User: The target is dihydrolipoamide acyltransferase from Bacteroidia: MALKEGLSLTQKMVVTEKDTAIYHKSGKLEVFATPAMVAFMENTAVACIENDLEKSLDTVGIQIDTKHIKASKLGATITCTAKLVKAEAKKLSFEIVASDEEGVIGSAFHVRYVIDPVKFMSRL

The starting minibinder is: GAQEIKEEIEKLIKELAETKDDPLEILDQLAELFAKLAKEDAELLKEAVEFLDGIPAKEFKSPAARTARAILLNVGDSFLKEVAEEEEEEEASQ

A model of the two together, with the target as the first chain:
Amino acid sequence: MALKEGLSLTQKMVVTEKDTAIYHKSGKLEVFATPAMVAFMENTAVACIENDLEKSLDTVGIQIDTKHIKASKLGATITCTAKLVKAEAKKLSFEIVASDEEGVIGSAFHVRYVIDPVKFMSRL
Amino acid sequence: GAQEIKEEIEKLIKELAETKDDPLEILDQLAELFAKLAKEDAELLKEAVEFLDGIPAKEFKSPAARTARAILLNVGDSFLKEVAEEEEEEEASQ
Repeated sequence: MALKEGLSLTQKMVVTEKDTAIYHKSGKLEVFATPAMVAFMENTAVACIENDLEKSLDTVGIQIDTKHIKASKLGATITCTAKLVKAEAKKLSFEIVASDEEGVIGSAFHVRYVIDPVKFMSRL
Repeated sequence: GAQEIKEEIEKLIKELAETKDDPLEILDQLAELFAKLAKEDAELLKEAVEFLDGIPAKEFKSPAARTARAILLNVGDSFLKEVAEEEEEEEASQ
């Protein structure tokens, strides 16, 4: 199994009521919530490497630095691309960009470590 | 040399245990040194991992440092497993 720098995945979602700021209590507006965007970004990074990771292994996130620069309405289609930009010493670094129909809405730099989930949970 | 790397690892493990701040830089440095030591002297890496494992999680001052400890133990075990598998494959092909 080898995680190669340059691995990339693009995913799409549609903003539903459960993805809004008012639903997440992260604001009072019916717009795509920042925490929902962050969750989608992280999900995209996990999916980006899923098929290249040994099935017994998982990753844990230790950092996600985000900017959410444009509001998106309920019903907007969000496109998210994650790219594995560095893989060294079991550390995976991702650059992530999310867009709606009008352009970029946010970006993130995200770091994960490859772990054996049984051993990881047992050593907390 | 490899012994100097092991000593730096042990120093950084002690710093990780005492830190009250963000442990991410120390975690990254240790993961890189673990990888380097695995290539130079896996027996010394085994000793360094045993040193880390021998310090209970509760001795690490911050909750974030306790998570870093768990990650590093995983990283060290993974490198040691890879070295052992490579040695077995080399012997089998001779």

All structures and binding outcomes here are computed, not measured.

The first candidate changes binder alanine 70 to leucine. In helix 4, Ala70 rests against target Phe120 and Arg123. Does the binder hold on any differently?

Advisor: Yes, it is predicted to hold on better. Leu70 keeps those neighbours and reaches target Leu124, probably covering this hydrophobic patch more fully. Nearby contacts shift, with binder Asp53 gaining a salt bridge to target Arg123. This candidate becomes the template, the basis for further edits.

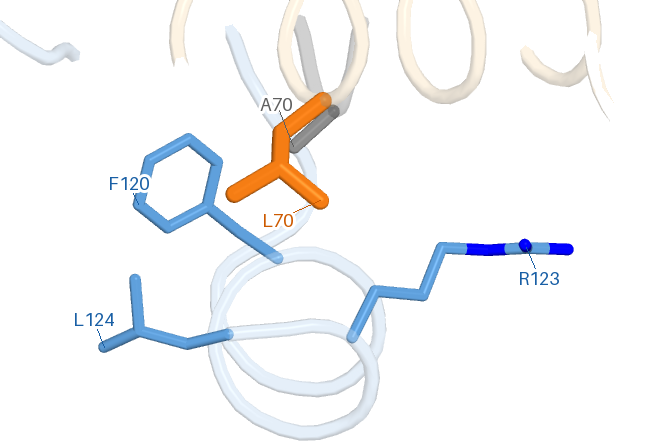
Binder alanine 70 to leucine, with the old side chain gray, the new one orange, and target Phe120, Arg123 and Leu124 blue. In every panel, a dashed line is a polar contact in that particular model; the text follows the consensus of the predictions, so the two can differ.

User: Take leucine 70 to alanine, plus lysine 81 to glutamate. Leu70 covers that patch, while Lys81 has no steady contact. Is the complex more or less stable?

Advisor: Less stable, in the prediction. Glu81 forms a salt bridge with target Lys119, but Ala70 falls short of target Leu124. The lost packing may outweigh the new charge pair.

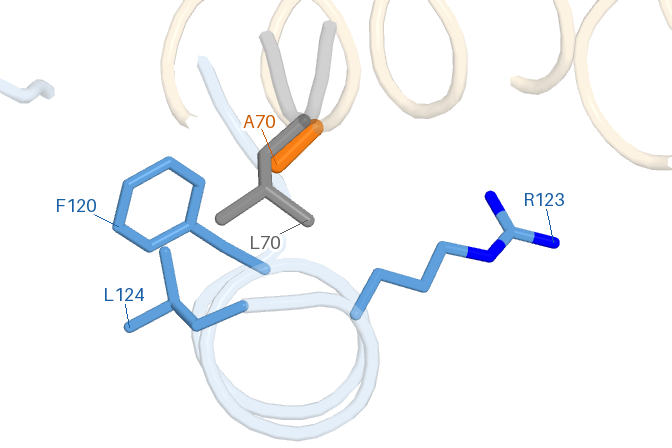
Binder leucine 70 to alanine, beside target Phe120, Arg123 and Leu124.

User: In helix 4, binder Asp77 grazes target Lys119, and Glu82 pairs with target Lys90. Is binding better with aspartate 77 to arginine and glutamate 82 to valine?

Advisor: No, it is predicted to be far worse, with no reliable bound structure. Losing a salt bridge and adding positive charge near target lysines could both contribute.

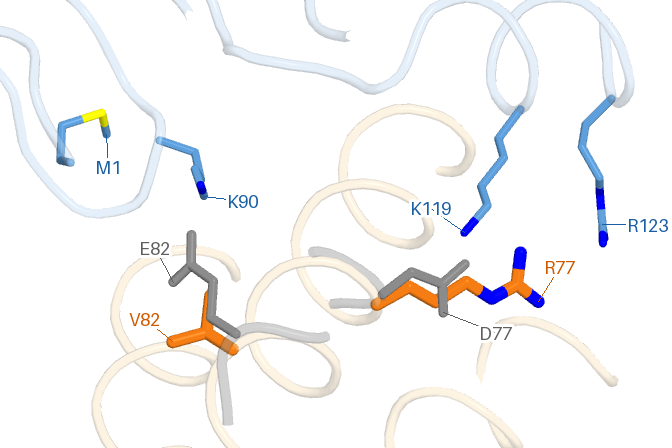
Binder aspartate 77 to arginine and glutamate 82 to valine, with target Lys90, Lys119 and Arg123.

User: Next come alanine 17 to lysine and leucine 27 to phenylalanine. Ala17, in helix 1, has no lasting contact; Leu27, in helix 2, leans on target Tyr113. Is binding up, down or flat?

Advisor: Sharply down, as modelled, and the binder has no convincing placement. The ring may crowd target Tyr113, though the edits cannot be separated.

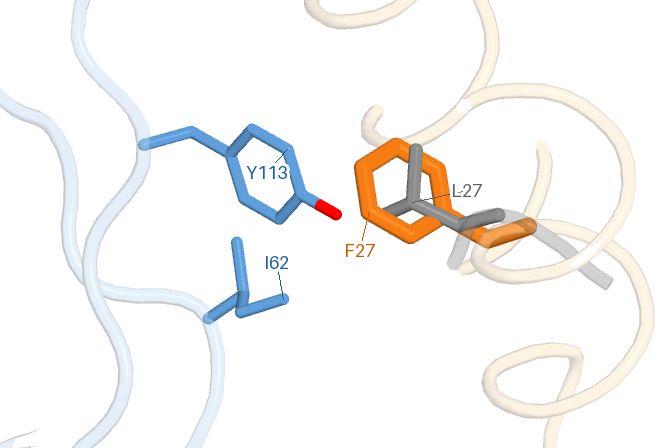
Binder leucine 27 to phenylalanine, near target Ile62 and Tyr113.

User: Binder Glu32 lies near the similarly charged target Glu88, and Phe79 sits against target Ala89 and Lys90. Glutamate 32 to phenylalanine with phenylalanine 79 to serine: gain, loss or wash?

Advisor: A large predicted loss, leaving the complex uncertain. Serine probably cannot replace the ring's broad nonpolar surface, although Phe32 may also hurt.

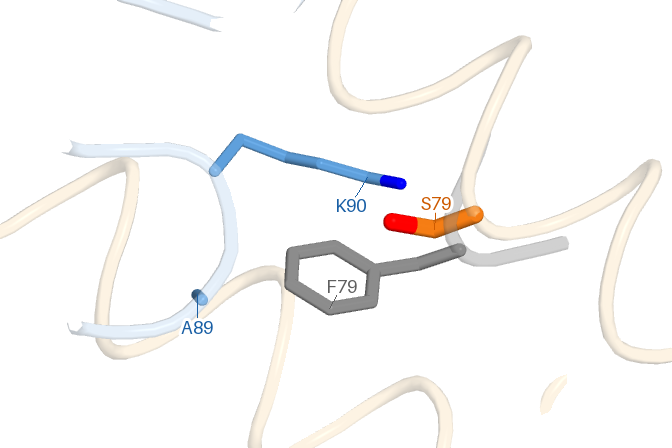
Binder phenylalanine 79 to serine, beside target Ala89 and Lys90.

User: Give me a call on aspartate 53 to tyrosine, at helix 3's salt bridge to target Arg123. Keep, cut or indifferent?

Advisor: Cut; predicted binding worsens. Tyr53 hydrogen bonds to that arginine, and binder Asp77 picks up a salt bridge to it. A neutral hydroxyl seems a poorer partner here than a carboxylate.

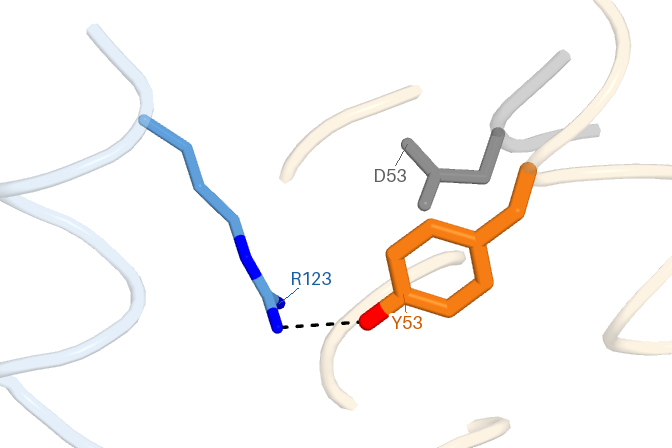
Binder aspartate 53 to tyrosine, beside target Arg123.

User: Binder Asn74, in helix 4, nestles against target Ile115 and Asp116, hydrogen bonding to the latter's backbone. Does asparagine 74 to glutamate change the hold?

Advisor: Yes, the predicted hold is far weaker, and no clear binding arrangement emerges. Glutamate lacks the amide's hydrogen bond donor and would bring negative charge toward target Asp116, both plausible causes.

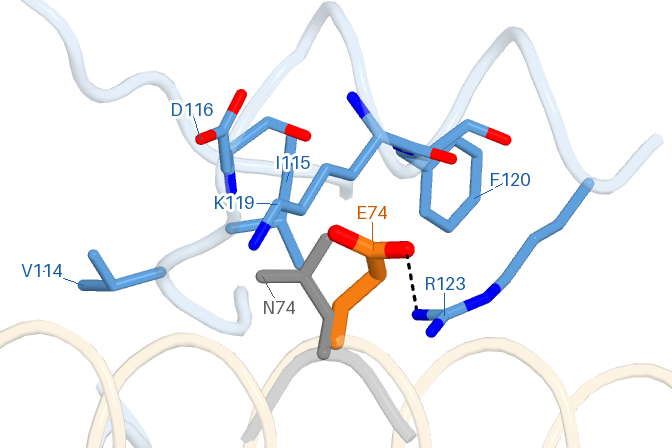
Binder asparagine 74 to glutamate, with target Ile115, Asp116 and their neighbours.

User: Binder Leu27 touches target Tyr113, and Leu70 the patch around target Phe120. Would leucine 27 to phenylalanine plus leucine 70 to alanine make the complex more or less stable?

Advisor: Much less stable, by prediction, with no trustworthy geometry. Both candidates containing Phe27 fare badly, which suggests the ring fits poorly, but neither tests it alone.

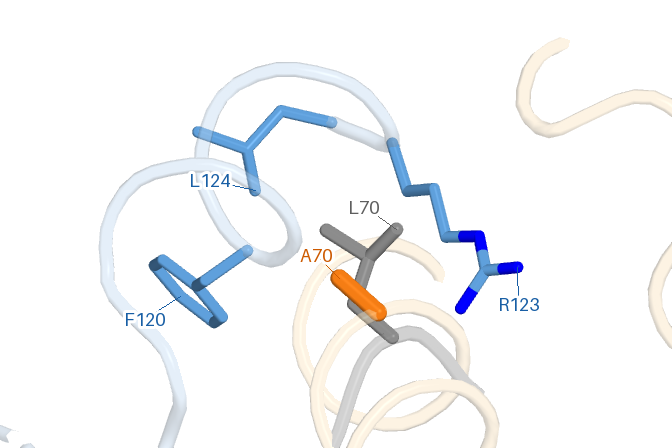
Binder leucine 70 to alanine, with target Phe120, Arg123 and Leu124.

User: Binder Leu73, in helix 4, lies against target Arg123. Is binding better with leucine 73 to glutamine?

Advisor: No, it is expected to be worse. Gln73 still touches the arginine, whose salt bridge moves from binder Asp53 to Asp77. Leucine may position it better by supporting its nonpolar stem.

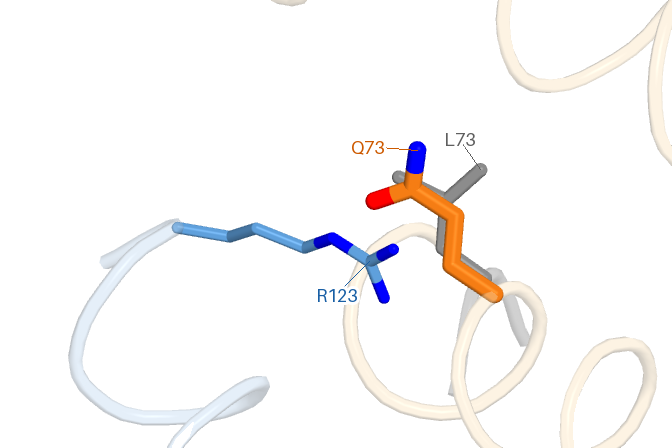
Binder leucine 73 to glutamine, beside target Arg123.

User: Binder Ala31, in helix 2, meets target Tyr113. Up, down or flat after alanine 31 to valine?

Advisor: Predicted binding is down. Val31 also reaches target Ala89, but binder Ala35 loses that residue, and binder Val75 loses target Tyr113. The branched side chain may wedge the surfaces apart.

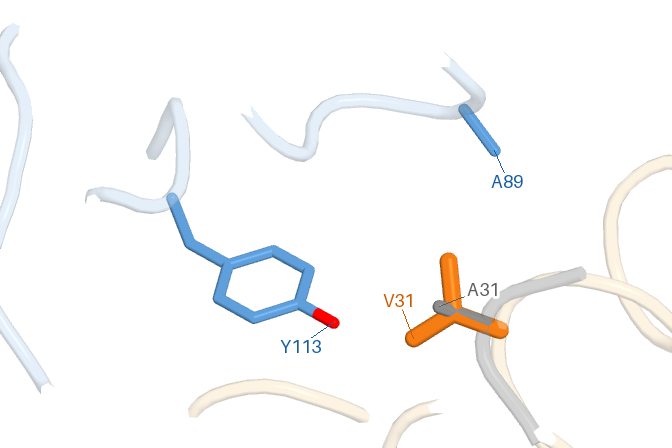
Binder alanine 31 to valine, with target Ala89 and Tyr113.

User: Now alanine 31 to isoleucine and aspartate 53 to glycine, at the contacts with target Tyr113 and Arg123 respectively. Gain, loss or wash?

Advisor: A heavy computed loss, without a dependable docked position. Isoleucine may crowd the interface, while glycine removes a salt bridge and could loosen helix 3.

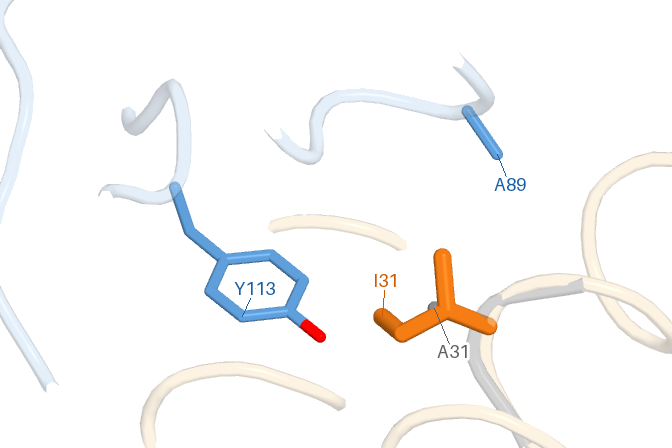
Binder alanine 31 to isoleucine, near target Ala89 and Tyr113.

User: What about alanine 31 to methionine and leucine 70 to aspartate, replacing residues against target Tyr113 and the Phe120 patch? Keep, cut or indifferent?

Advisor: Cut; modelled binding worsens greatly, and the contacts are unresolved. Methionine may be too bulky, and burying aspartate against hydrophobic residues is usually costly. Either could be responsible.

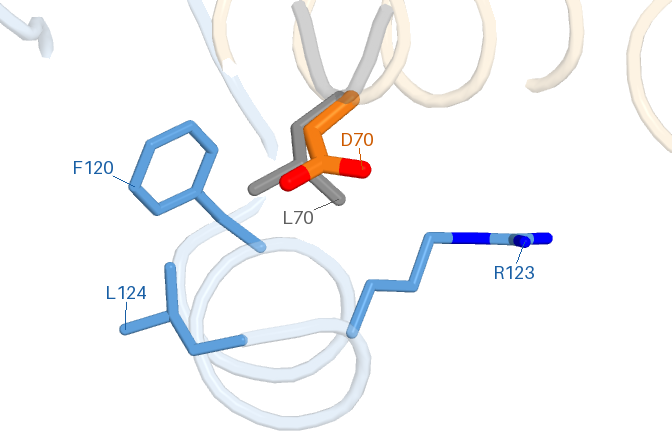
Binder leucine 70 to aspartate, with target Phe120, Arg123 and Leu124.

User: In helix 4, binder Val75 touches target Lys90 and Tyr113, while Lys81 has no steady partner. Do valine 75 to isoleucine and lysine 81 to glutamate change the hold?

Advisor: Yes, the predicted hold improves, and both edits enter the template. Glu81 forms a salt bridge with target Lys119, and Ile75 touches only target Lys90. Hydrogen bonds from binder Asp28 to target Tyr113 and binder Ser78 to target Lys90 disappear. The charge pair plausibly compensates, but neither edit can take sole credit.

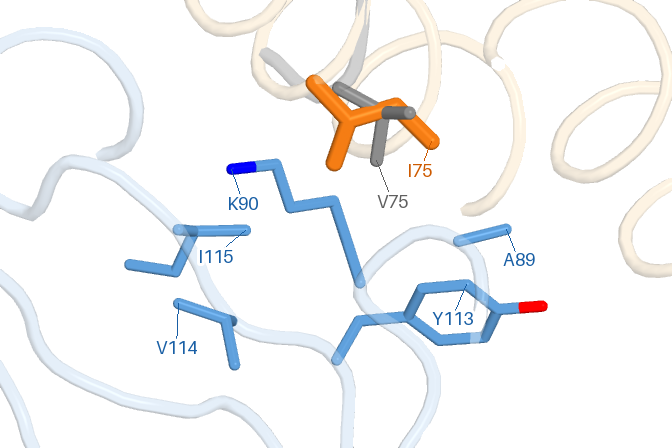
Binder valine 75 to isoleucine, with target Lys90, Tyr113 and their neighbours.

User: Binder Lys14, in helix 1, lacks a consistent contact, and Glu32 now just brushes target Ala89. With lysine 14 to glutamate and glutamate 32 to lysine, is the complex more or less stable?

Advisor: More stable, as computed, so both join the template. Glu14 also lacks a partner. Lys32 settles against target Glu88, though near the positive target Lys86. Attraction to that glutamate may help, but an indirect effect of Glu14 remains possible.

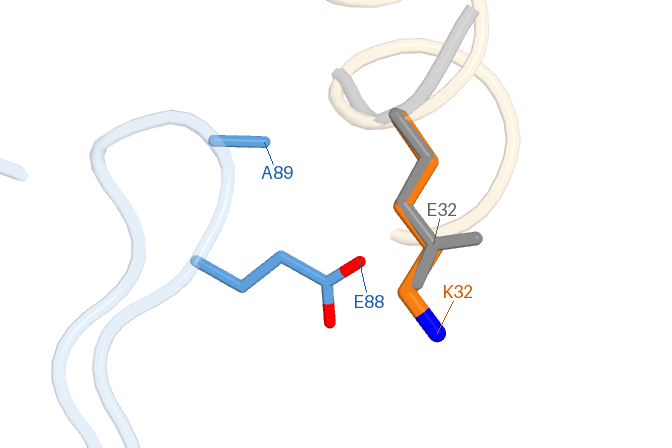
Binder glutamate 32 to lysine, beside target Glu88 and Ala89.

User: In this template, Leu70 still meets target Phe120, Arg123 and Leu124. Is binding better with leucine 70 to alanine alone?

Advisor: No, the prediction is worse. Ala70 merely skims target Phe120, supporting the idea that leucine's reach matters.

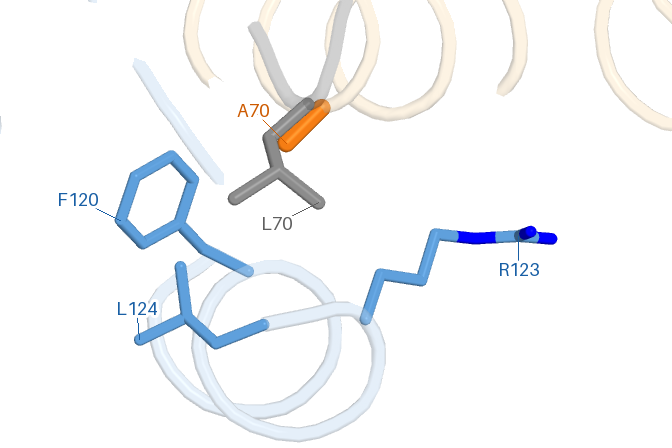
Binder leucine 70 to alanine, near target Phe120, Arg123 and Leu124.

User: And leucine 70 to phenylalanine, against the same patch: up, down or flat?

Advisor: Predicted binding is far down. Phe70 touches the same residues, so the contacts alone don't explain it. A rigid, flat ring may suit the patch less well.

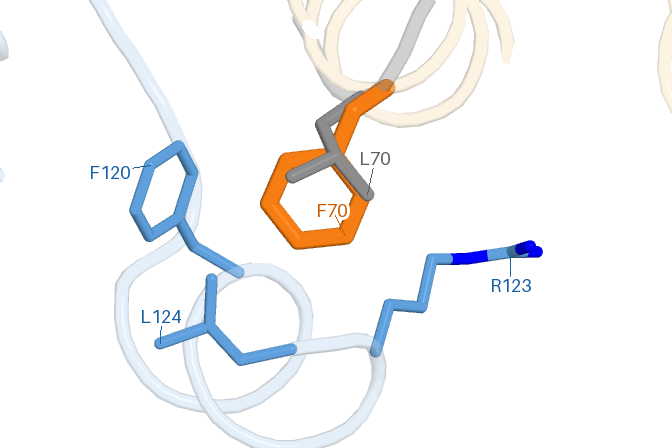
Binder leucine 70 to phenylalanine, with target Phe120, Arg123 and Leu124.

User: Binder Asp28, in helix 2, has a salt bridge to target Lys91, and Leu70 occupies its patch. Aspartate 28 to arginine with leucine 70 to lysine: gain, loss or wash?

Advisor: A major predicted loss, with no well-defined complex. The edits put positive charges near target Lys91 and Arg123, so repulsion at either site is plausible.

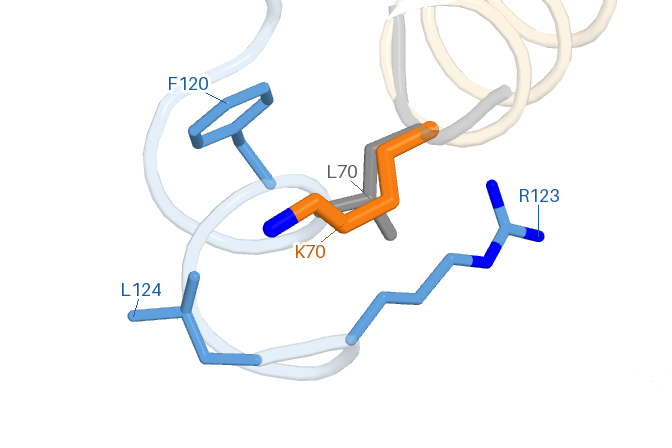
Binder leucine 70 to lysine, beside target Phe120, Arg123 and Leu124.

User: Binder Lys32 rests on target Glu88, and Ile75 on target Lys90. Your call on lysine 32 to serine with isoleucine 75 to leucine?

Advisor: Cut; expected binding is much worse. Ser32 only grazes target Glu88 and Ala89, while Leu75 touches target Lys90 and Tyr113. Losing lysine's reach and charge may matter, as may the altered branching at position 75.

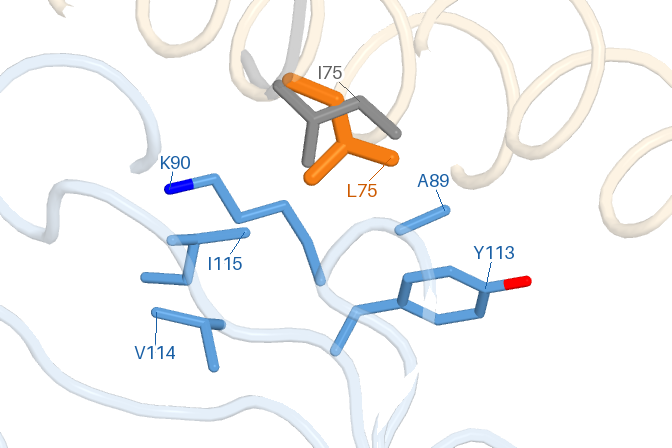
Binder isoleucine 75 to leucine, with target Lys90, Tyr113 and their neighbours.

User: Binder Leu70 covers the target's Phe120 patch, and Glu82 pairs with target Lys90. Does the hold change with leucine 70 to isoleucine and glutamate 82 to tyrosine?

Advisor: Yes, it is predicted to weaken greatly. Ile70 keeps the same neighbours, but Tyr82 finds no steady contact. The missing salt bridge is a likely cause, though isoleucine's shape could also hurt.

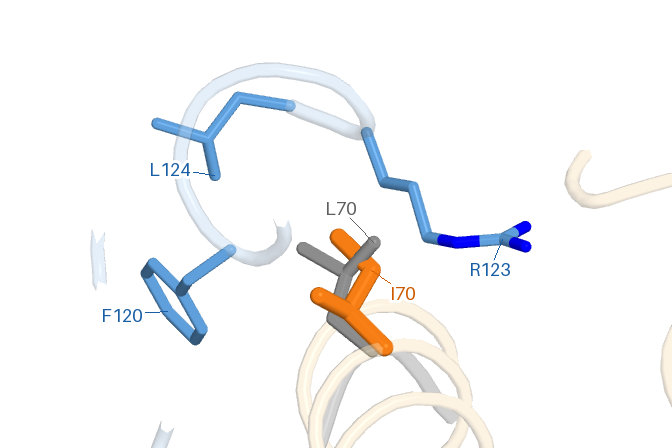
Binder leucine 70 to isoleucine, near target Phe120, Arg123 and Leu124.

User: Which design is best overall?

Advisor: The current template, predicted to bind far better than the start: GAQEIKEEIEKLIEELAETKDDPLEILDQLAKLFAKLAKEDAELLKEAVEFLDGIPAKEFKSPAARTARLILLNIGDSFLEEVAEEEEEEEASQ

It carries lysine 14 to glutamate, glutamate 32 to lysine, alanine 70 to leucine, valine 75 to isoleucine and lysine 81 to glutamate.

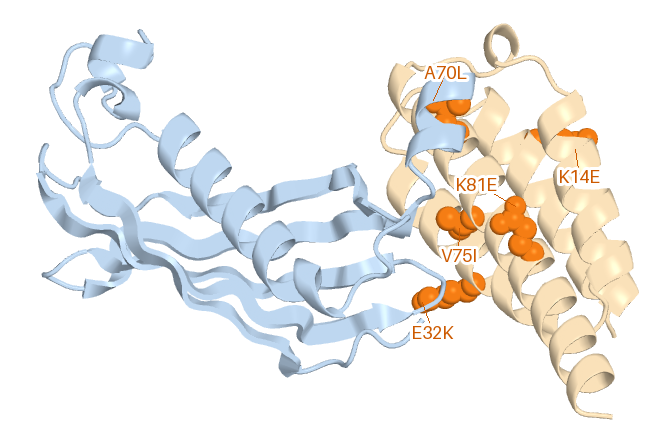
The final complex, with the target pale blue, the binder pale orange and side chains that differ from the start as orange spheres.

User: What does this target want from a binder?

Advisor: The predictions favor closely fitted nonpolar side chains on binder helices 2 and 4. Leu70 suits target Phe120, Arg123 and Leu124 better than alanine or phenylalanine, Leu73 suits target Arg123, and a small Ala31 is preferred near target Tyr113. The best design also sets Leu27 and Ile71 against that tyrosine, and Ile75 and Phe79 against target Lys90.

Among polar contacts, they favor Asn74 at the backbone of target Asp116, and acids facing the target's positive residues: binder Asp28, Asp53, Glu81 and Glu82 pair with target Lys91, Arg123, Lys119 and Lys90 respectively. Binder Lys32 meets target Glu88. Of these charged positions, only 53 is tested alone.

They argue against extra bulk at binder position 31, a ring at 70, glutamine at 73 and glutamate at 74. Combined edits also cast doubt on a ring at 27, charge at 70, serine at 79, arginine at 28 or 77, and removing the acid at 82.